Side-chain requirements of a minibinder against a DUF5615 domain protein

The surface covered by the binder combined one face of a target helix with a neighbouring loop rich in aromatic residues, and charged side chains lay around its rim. The target was a DUF5615 domain-containing protein from Planctomycetes bacterium RBG_16_59_8, and the binder had 68 residues. All structures and outcomes described here were computed rather than measured.

Target sequence: MKVKYLLDEQISPGVAEILARSGIDTIAVARSPYAGFDDRSLLSAAVAEGRLLVTYNIDDFTQLFGDCLKEGRPMAGIVFVDVRTIPTSDIRGLAGSLRTLAEKVARGETNPSYGVFLTKKT

Starting binder sequence: MSLEERRAYSREVFPKLYESVRQQVEELRESGSERALERLLDFAFRIMAAVDPDLVEEFRRRVEELLR

In silico complex, binder last:
Amino acid sequence: MKVKYLLDEQISPGVAEILARSGIDTIAVARSPYAGFDDRSLLSAAVAEGRLLVTYNIDDFTQLFGDCLKEGRPMAGIVFVDVRTIPTSDIRGLAGSLRTLAEKVARGETNPSYGVFLTKKT
Amino acid sequence: MSLEERRAYSREVFPKLYESVRQQVEELRESGSERALERLLDFAFRIMAAVDPDLVEEFRRRVEELLR
Repeated sequence: MKVKYLLDEQISPGVAEILARSGIDTIAVARSPYAGFDDRSLLSAAVAEGRLLVTYNIDDFTQLFGDCLKEGRPMAGIVFVDVRTIPTSDIRGLAGSLRTLAEKVARGETNPSYGVFLTKKT
Repeated sequence: MSLEERRAYSREVFPKLYESVRQQVEELRESGSERALERLLDFAFRIMAAVDPDLVEEFRRRVEELLR
């Protein structure tokens, strides 16, 4: 599986720029037509485009993910980031960790379908 | 979805969610990301409860065995 990302609005487009240089298809919500979308709409967009949604908003997306599973609906994998692990200002750190995750998924080492909590590593 | 179909679905989700947690627990422990581990566990318990509250206690016991 070749990972594509959708970065939630609070994530700098600079992260998407770095990932693109590594050949990873990434959309930053903040610099896209999805700007201003609510969480449910962003999740729907991620499903429609086959992207993993990357977000720091763990509580709201946990609720939405649970609702989707309860209903048996098609689901986008969600990559959760804890601000204490990777601060929002750490553009290089976040891009590095997302690149590593994409490589693990491509090799079949990680299944992102049931939510993944990003580790701090390059 | 009928009661039987929901119970079958819940029993299908349980092992998949557990395996996802198991894989991540090992990596998060090795990286020293204790806060992220807490968030993963909270997420997993909330998801299990959303899918089938009757399976939450069993799920918790399985996960707690991982943490020993």

The binder's first helix ran past target L69, Y114 and the backbone of G115 and F117. Its second lay against target F117 and the helix spanning I58 to K70. Every edit was made in the binder, and each variant was compared with the baseline, meaning the best design up to that point.

1. The A50→I variant was predicted to associate with the target more readily than the baseline. On the second helix, alanine had touched only target G66, whereas isoleucine also reached Q63 and K70. Glycine leaves a hollow on a helix surface, which the larger nonpolar side chain plausibly filled better. The edit was carried forward.

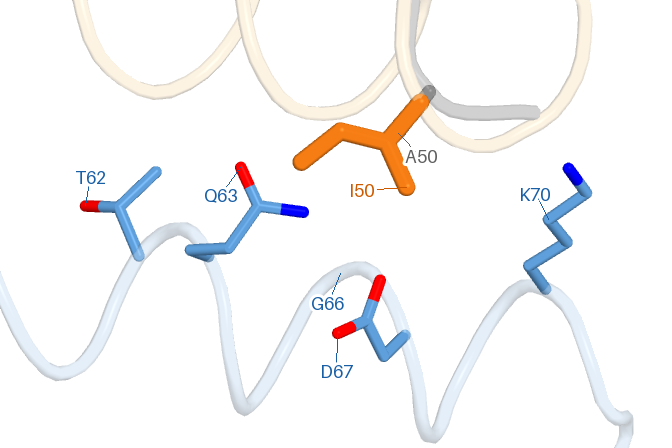
A50→I beside target Q63, G66 and K70, with the old side chain in gray, the new one in orange and target residues in blue. Only one of the repeated predictions is pictured each time, with dashes for its possible hydrogen bonds; some don't hold up in repeat predictions, and the text doesn't count them.

2. The predicted affinity of the variant combining R35→I and R68→A came out ahead of the baseline. Binder R35 had placed its positive charge near target R84. Isoleucine packed against D82 and R84 without that repulsion, and binder R39 formed a salt bridge with D82, though it too now lay near R84. Position 68 made no steady contact, so position 35 was the likelier cause, but neither edit was tested alone. Both were carried forward.

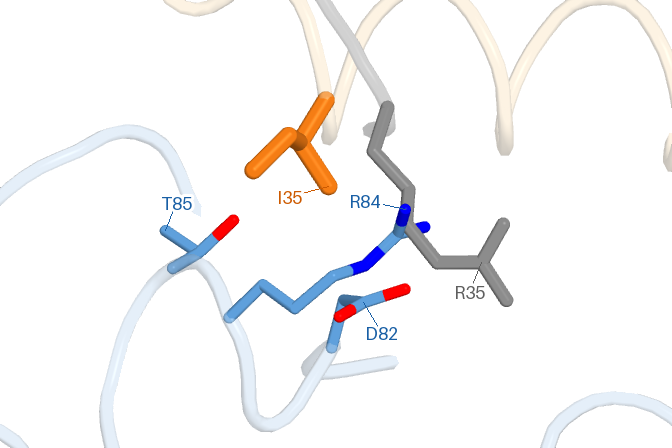
R35→I beside target D82, R84 and T85.

3. With Y18→F, modelled binding was about equal to that of the baseline. Neither ring made steady contact with the target from this first-helix position, so the hydroxyl presumably had little to contribute. The edit was not kept.

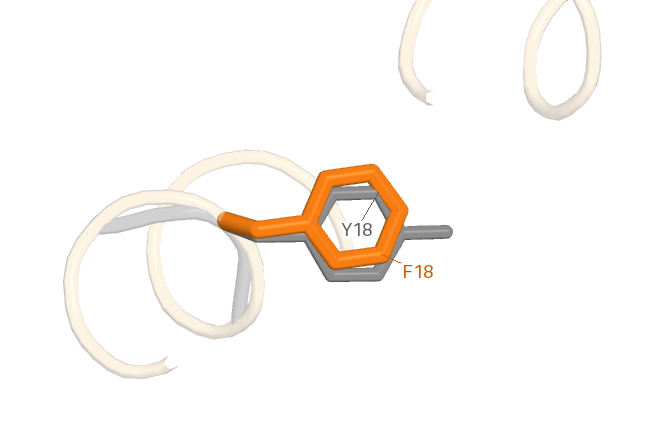
Y18→F, with no target residue close enough to be drawn.

4. The L40→H variant had a lower computed affinity than the baseline and was set aside. Histidine packed against target F117, as leucine had, but binder Q24 lost its hydrogen bond to the G115 backbone. New contacts from binder S20 to target Y114 did not compensate. A polar ring probably suited this nonpolar spot less well and shifted the neighbouring helix.

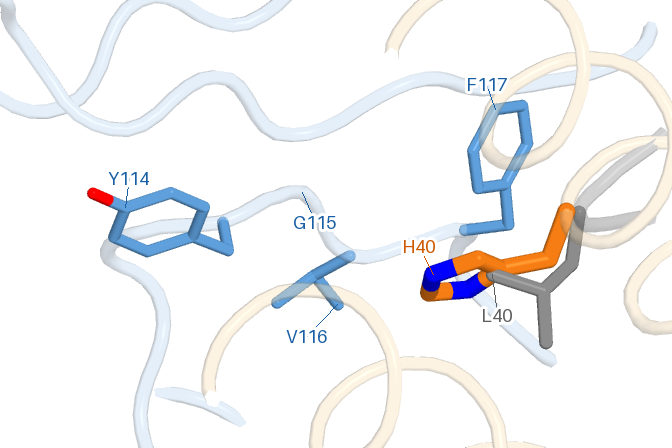
L40→H beside target Y114, G115, V116 and F117.

5. For L17→Y, predicted binding deteriorated relative to the baseline. Leucine had only grazed target Y114, and tyrosine packed against it. However, binder F43 lost contact with Y114 and G115, and binder R46 lost its hydrogen bond to the D59 backbone. The bulky ring may have gained its contact by displacing the second helix, and it was not retained.

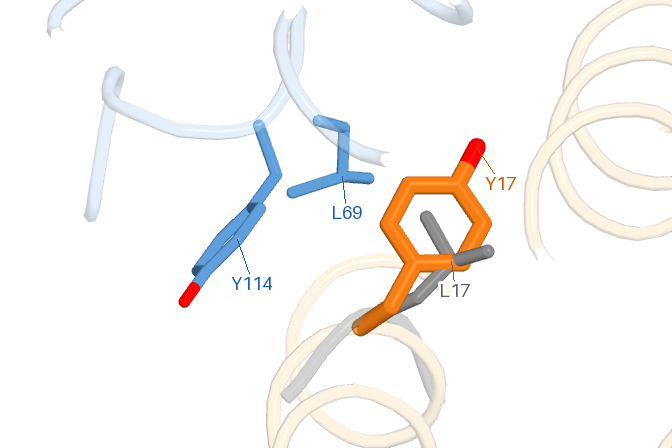
L17→Y beside target L69 and Y114.

6. For the variant carrying Q24→R and I50→Y, binding was expected to deteriorate sharply, and both edits were discarded. The complex could not be modelled with confidence, so the new contacts were unknown. The edits replaced a glutamine bonded to the target backbone at G115 and F117 and an isoleucine fitted over G66. Either larger residue could have disrupted the fit.

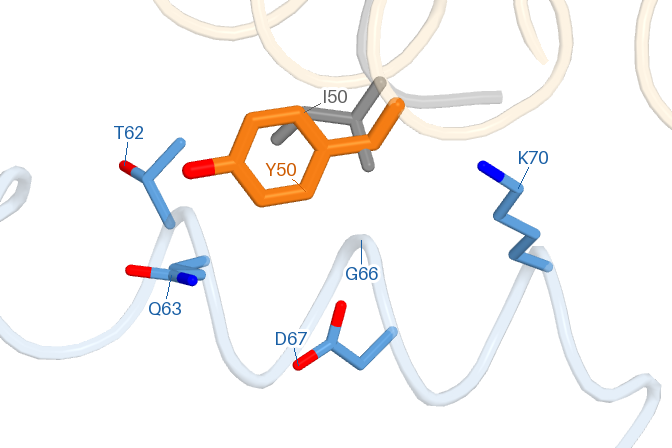
I50→Y beside target T62, Q63, G66, D67 and K70.

7. The I50→E variant was predicted to associate less readily than the baseline. Glutamate formed a salt bridge with target K70, but it lay near the like charge of D67 and gave up the packing on Q63 and G66. An exposed ion pair was apparently a poor exchange for nonpolar cover, and isoleucine stayed.

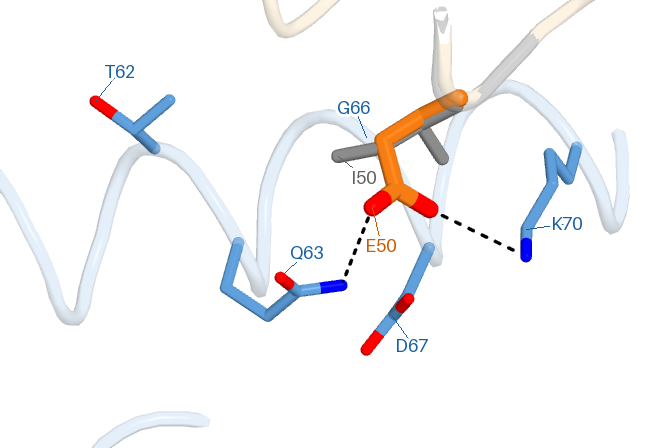
I50→E beside target Q63, G66, D67 and K70.

8. The computed affinity of the Y9→F variant fell behind the baseline. On the first helix, tyrosine had hydrogen-bonded to the backbone of target L69 while packing on L69 and K70. Phenylalanine kept only the L69 packing, and binder V13 lost its hold on that residue. The hydroxyl thus seemed to anchor this end of the helix, and tyrosine was retained.

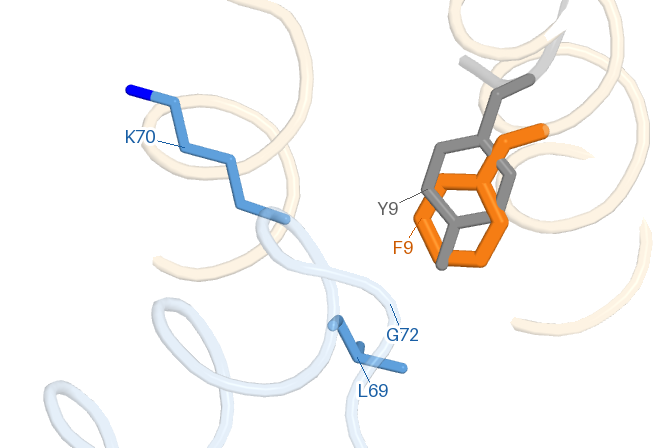
Y9→F beside target L69, K70 and G72.

9. With Q24→E, modelled binding was weaker than for the baseline. Glutamine had hydrogen-bonded to the target backbone at G115 and F117, whereas glutamate merely packed on V116. An amide can both donate and accept hydrogen bonds, but a carboxylate only accepts them and is costly to bury. That difference probably explained the loss, and the edit was dropped.

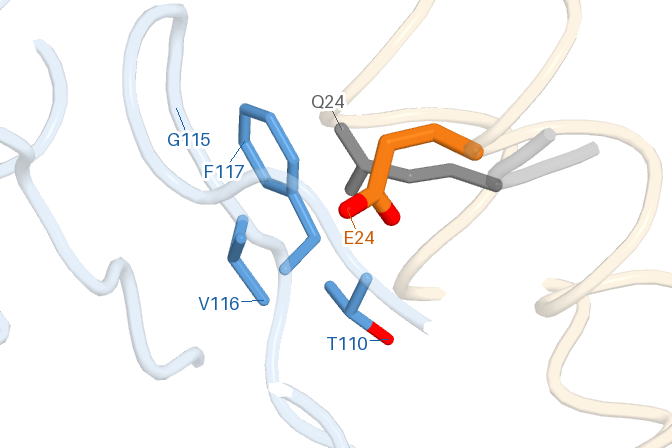
Q24→E beside target T110, G115, V116 and F117.

10. The R46→I variant had a predicted affinity similar to the baseline. Isoleucine preserved the packing on target T62 but lost arginine's salt bridge and backbone hydrogen bond with D59. These polar contacts may have added little, since water competes for them, or the nonpolar side chain may have offset their loss. The baseline was unchanged.

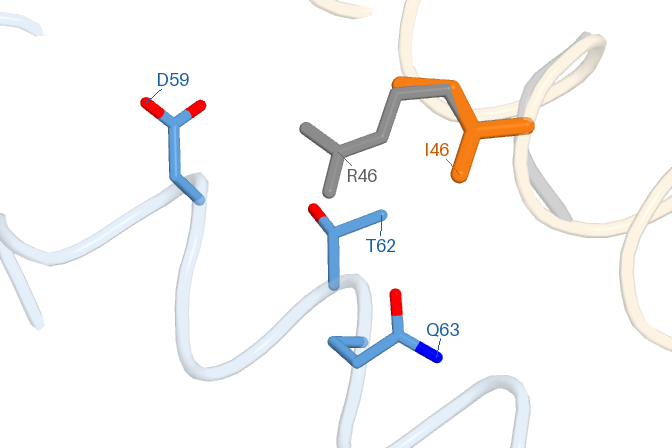
R46→I beside target D59, T62 and Q63.

11. When S20→A was combined with L40→H, computed binding deteriorated relative to the baseline. Alanine packed on target Y114, which serine had only brushed, and histidine remained against F117. As with L40→H alone, binder Q24 lost its bond to the G115 backbone. The histidine was therefore the likely liability, and alanine did not rescue it. Neither edit was kept.

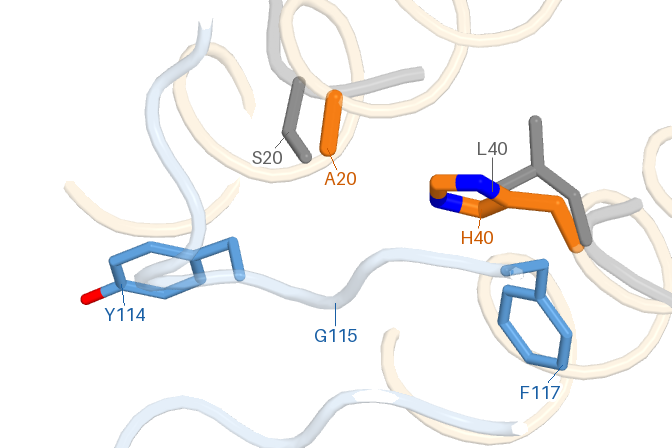
L40→H and S20→A beside target Y114, G115 and F117.

12. For the variant with E27→D and A36→T, binding was expected to remain about unchanged. The shorter aspartate lost the salt bridge to target K104, while threonine, like alanine, only skimmed T85, F117 and L118, now also brushing T119. Unless the edits cancelled each other, this peripheral salt bridge mattered little. Neither was carried forward.

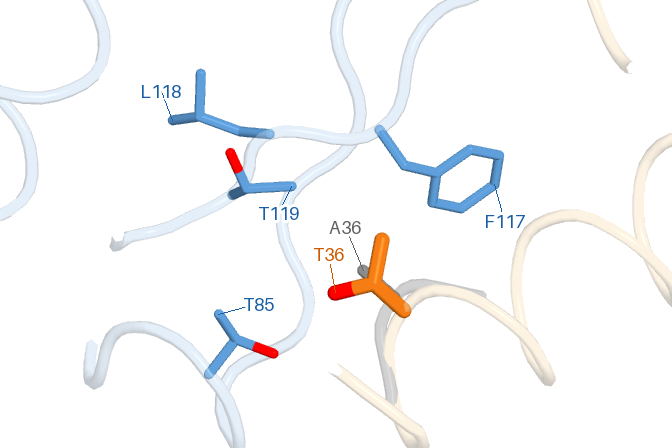
A36→T beside target T85, F117, L118 and T119.

13. The I50→V variant was predicted to associate less readily than the baseline and was set aside. Valine still covered target G66 and K70 but no longer reached Q63, and binder Y9 and V13 lost packing on K70 and L69, respectively. Since valine is also nonpolar and branched, the result suggested that isoleucine's extra length mattered.

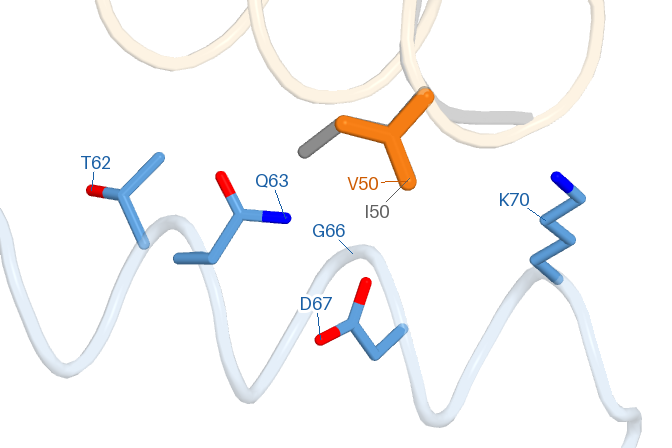
I50→V beside target Q63, G66 and K70.

14. The modelled affinity of the variant with K16→E and S33→A came out even with the baseline. Glutamate packed on target Y114 as lysine had, suggesting that this contact depended on the side chain's carbon stem more than its charge. Alanine, in the loop between the binder's helices, settled against target T119 with no evident net benefit. The edits were not kept.

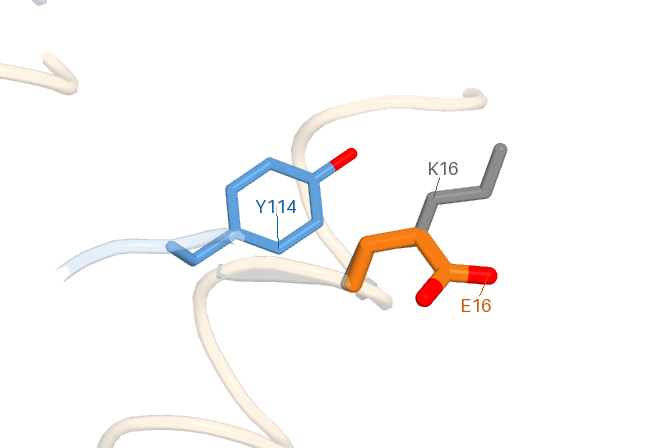
K16→E beside target Y114.

15. With S20→L and I50→Q, predicted binding was far weaker than for the baseline. Leucine packed on target Y114 and G115, while binder Q24 lost its G115 hydrogen bond and binder F43 its Y114 contact. Glutamine at position 50 touched only G66. Crowding at the target loop and poorer cover of the target helix could both have contributed, and the pair was discarded.

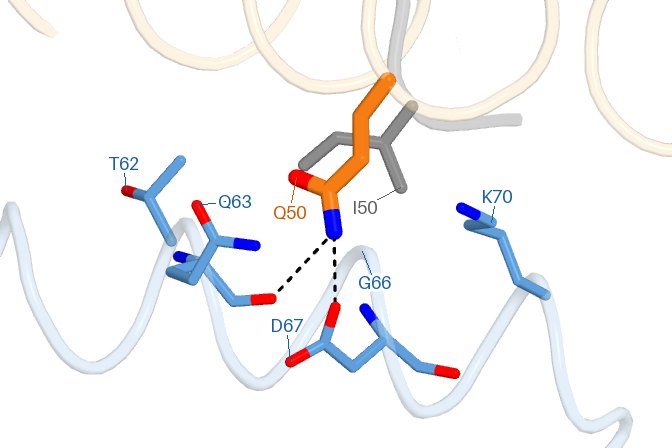
I50→Q beside target Q63, G66 and K70.

16. The variant with L40→W and I47→F had a much lower computed affinity than the baseline. Tryptophan reached target G115 as well as F117, and phenylalanine exchanged T62 for G66 and L69 while keeping F65. Meanwhile binder F43, I50 and V51 lost contact with G115, K70 and L69, respectively. The rings probably overfilled the interface, although their separate effects were unresolved. Neither was retained.

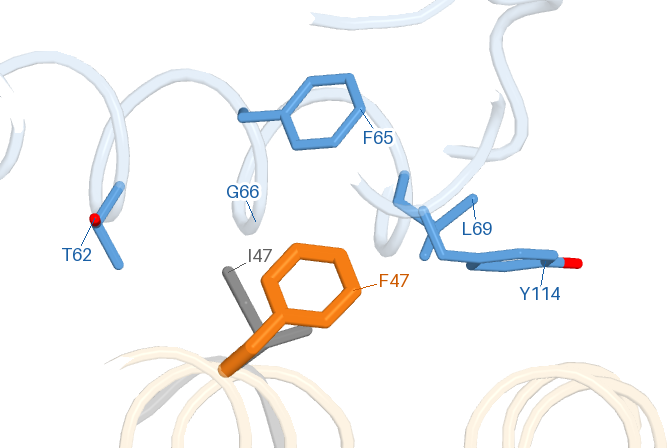
I47→F beside target T62, F65, G66, L69 and Y114.

17. For F43→S, predicted binding held at about the baseline level. Phenylalanine had sat centrally among target T62, F65, F80, Y114, G115 and F117. Serine touched only T62 and F117 and hydrogen-bonded to T62. The new bond may have compensated in part, but the contacts did not explain why so much packing could be lost. Phenylalanine remained in the baseline.

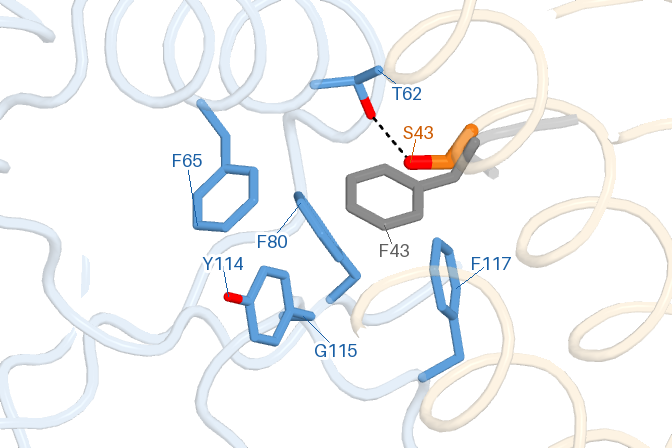
F43→S beside target T62, F65, F80, Y114, G115 and F117.

18. For the L17→I variant, binding was expected to stay essentially unchanged. Isoleucine traded leucine's slight contact with target Y114 for packing on L69. Taken with the tyrosine result, this suggested room for a medium-sized aliphatic residue but not for a large ring. The edit was not adopted.

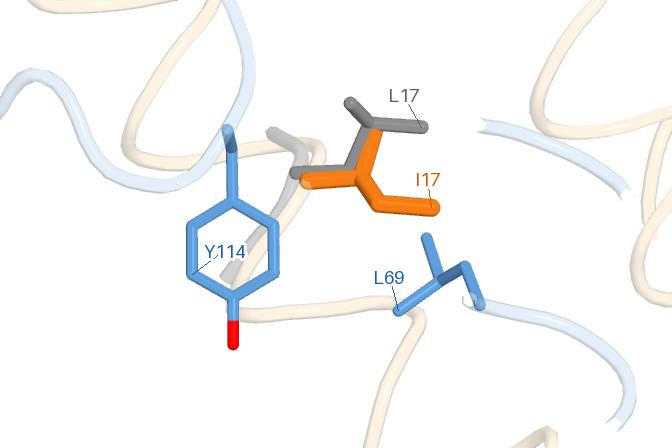
L17→I beside target L69 and Y114.

19. The V51→P variant was predicted to associate far less readily than the baseline and was dropped. Valine had packed on target L69, whereas proline made no steady contact. Binder Y9 also lost its hydrogen bond to L69, and binder I50 its contact with Q63. Proline lacks a backbone amide hydrogen and probably distorted the helix at this point.

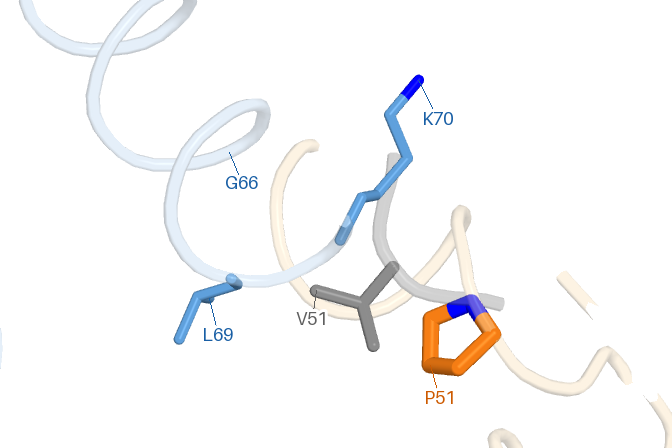
V51→P beside target G66, L69 and K70.

The best design overall was that of variant 2, carrying A50→I, R35→I and R68→A. Its interface was modelled with confidence, and it was predicted to bind far better than the starting design.

Final binder sequence: MSLEERRAYSREVFPKLYESVRQQVEELRESGSEIALERLLDFAFRIMAIVDPDLVEEFRRRVEELLA

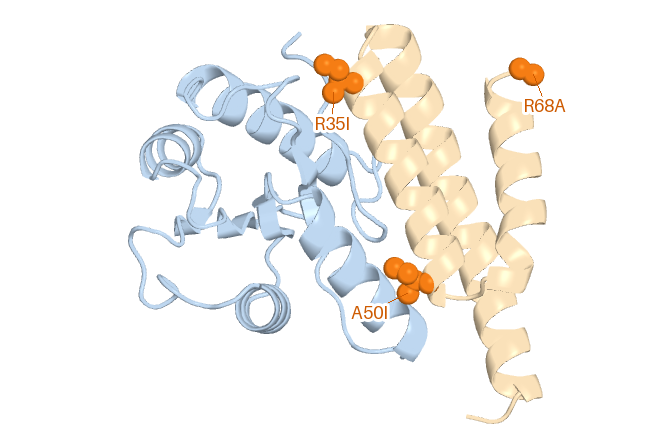
The final complex, with the target in pale blue, the binder in pale orange and the side chains that differ from the start as orange spheres.

Overall, the predictions favored a binder that covered the target helix and F117 with medium-sized aliphatic side chains. Isoleucine at binder position 50, over target G66, outperformed alanine, valine and glutamate. Leucine at 40 was preferred to histidine against F117, and valine at 51 to proline against L69. I47 against T62 and F65 and I35 beside R84 fitted the same pattern, although neither was tested in isolation. The predictions also favored neutral hydrogen bonds to the target backbone, from the hydroxyl of binder Y9 to L69 and from the amide of binder Q24 to G115 and F117.

Binder positions 16, 18, 27, 33, 36 and 46 tolerated the replacements tried, as did 43 despite its central location, and the salt bridges from E27 and R46 appeared dispensable. The predictions weighed against polar or charged replacements at 40 and 50, a carboxylate at 24, a large ring at 17 and proline at 51. Less certainly, because the edits came in pairs, they disfavored added bulk at 20, 24, 40, 47 and 50, and a positive charge at 35 facing target R84.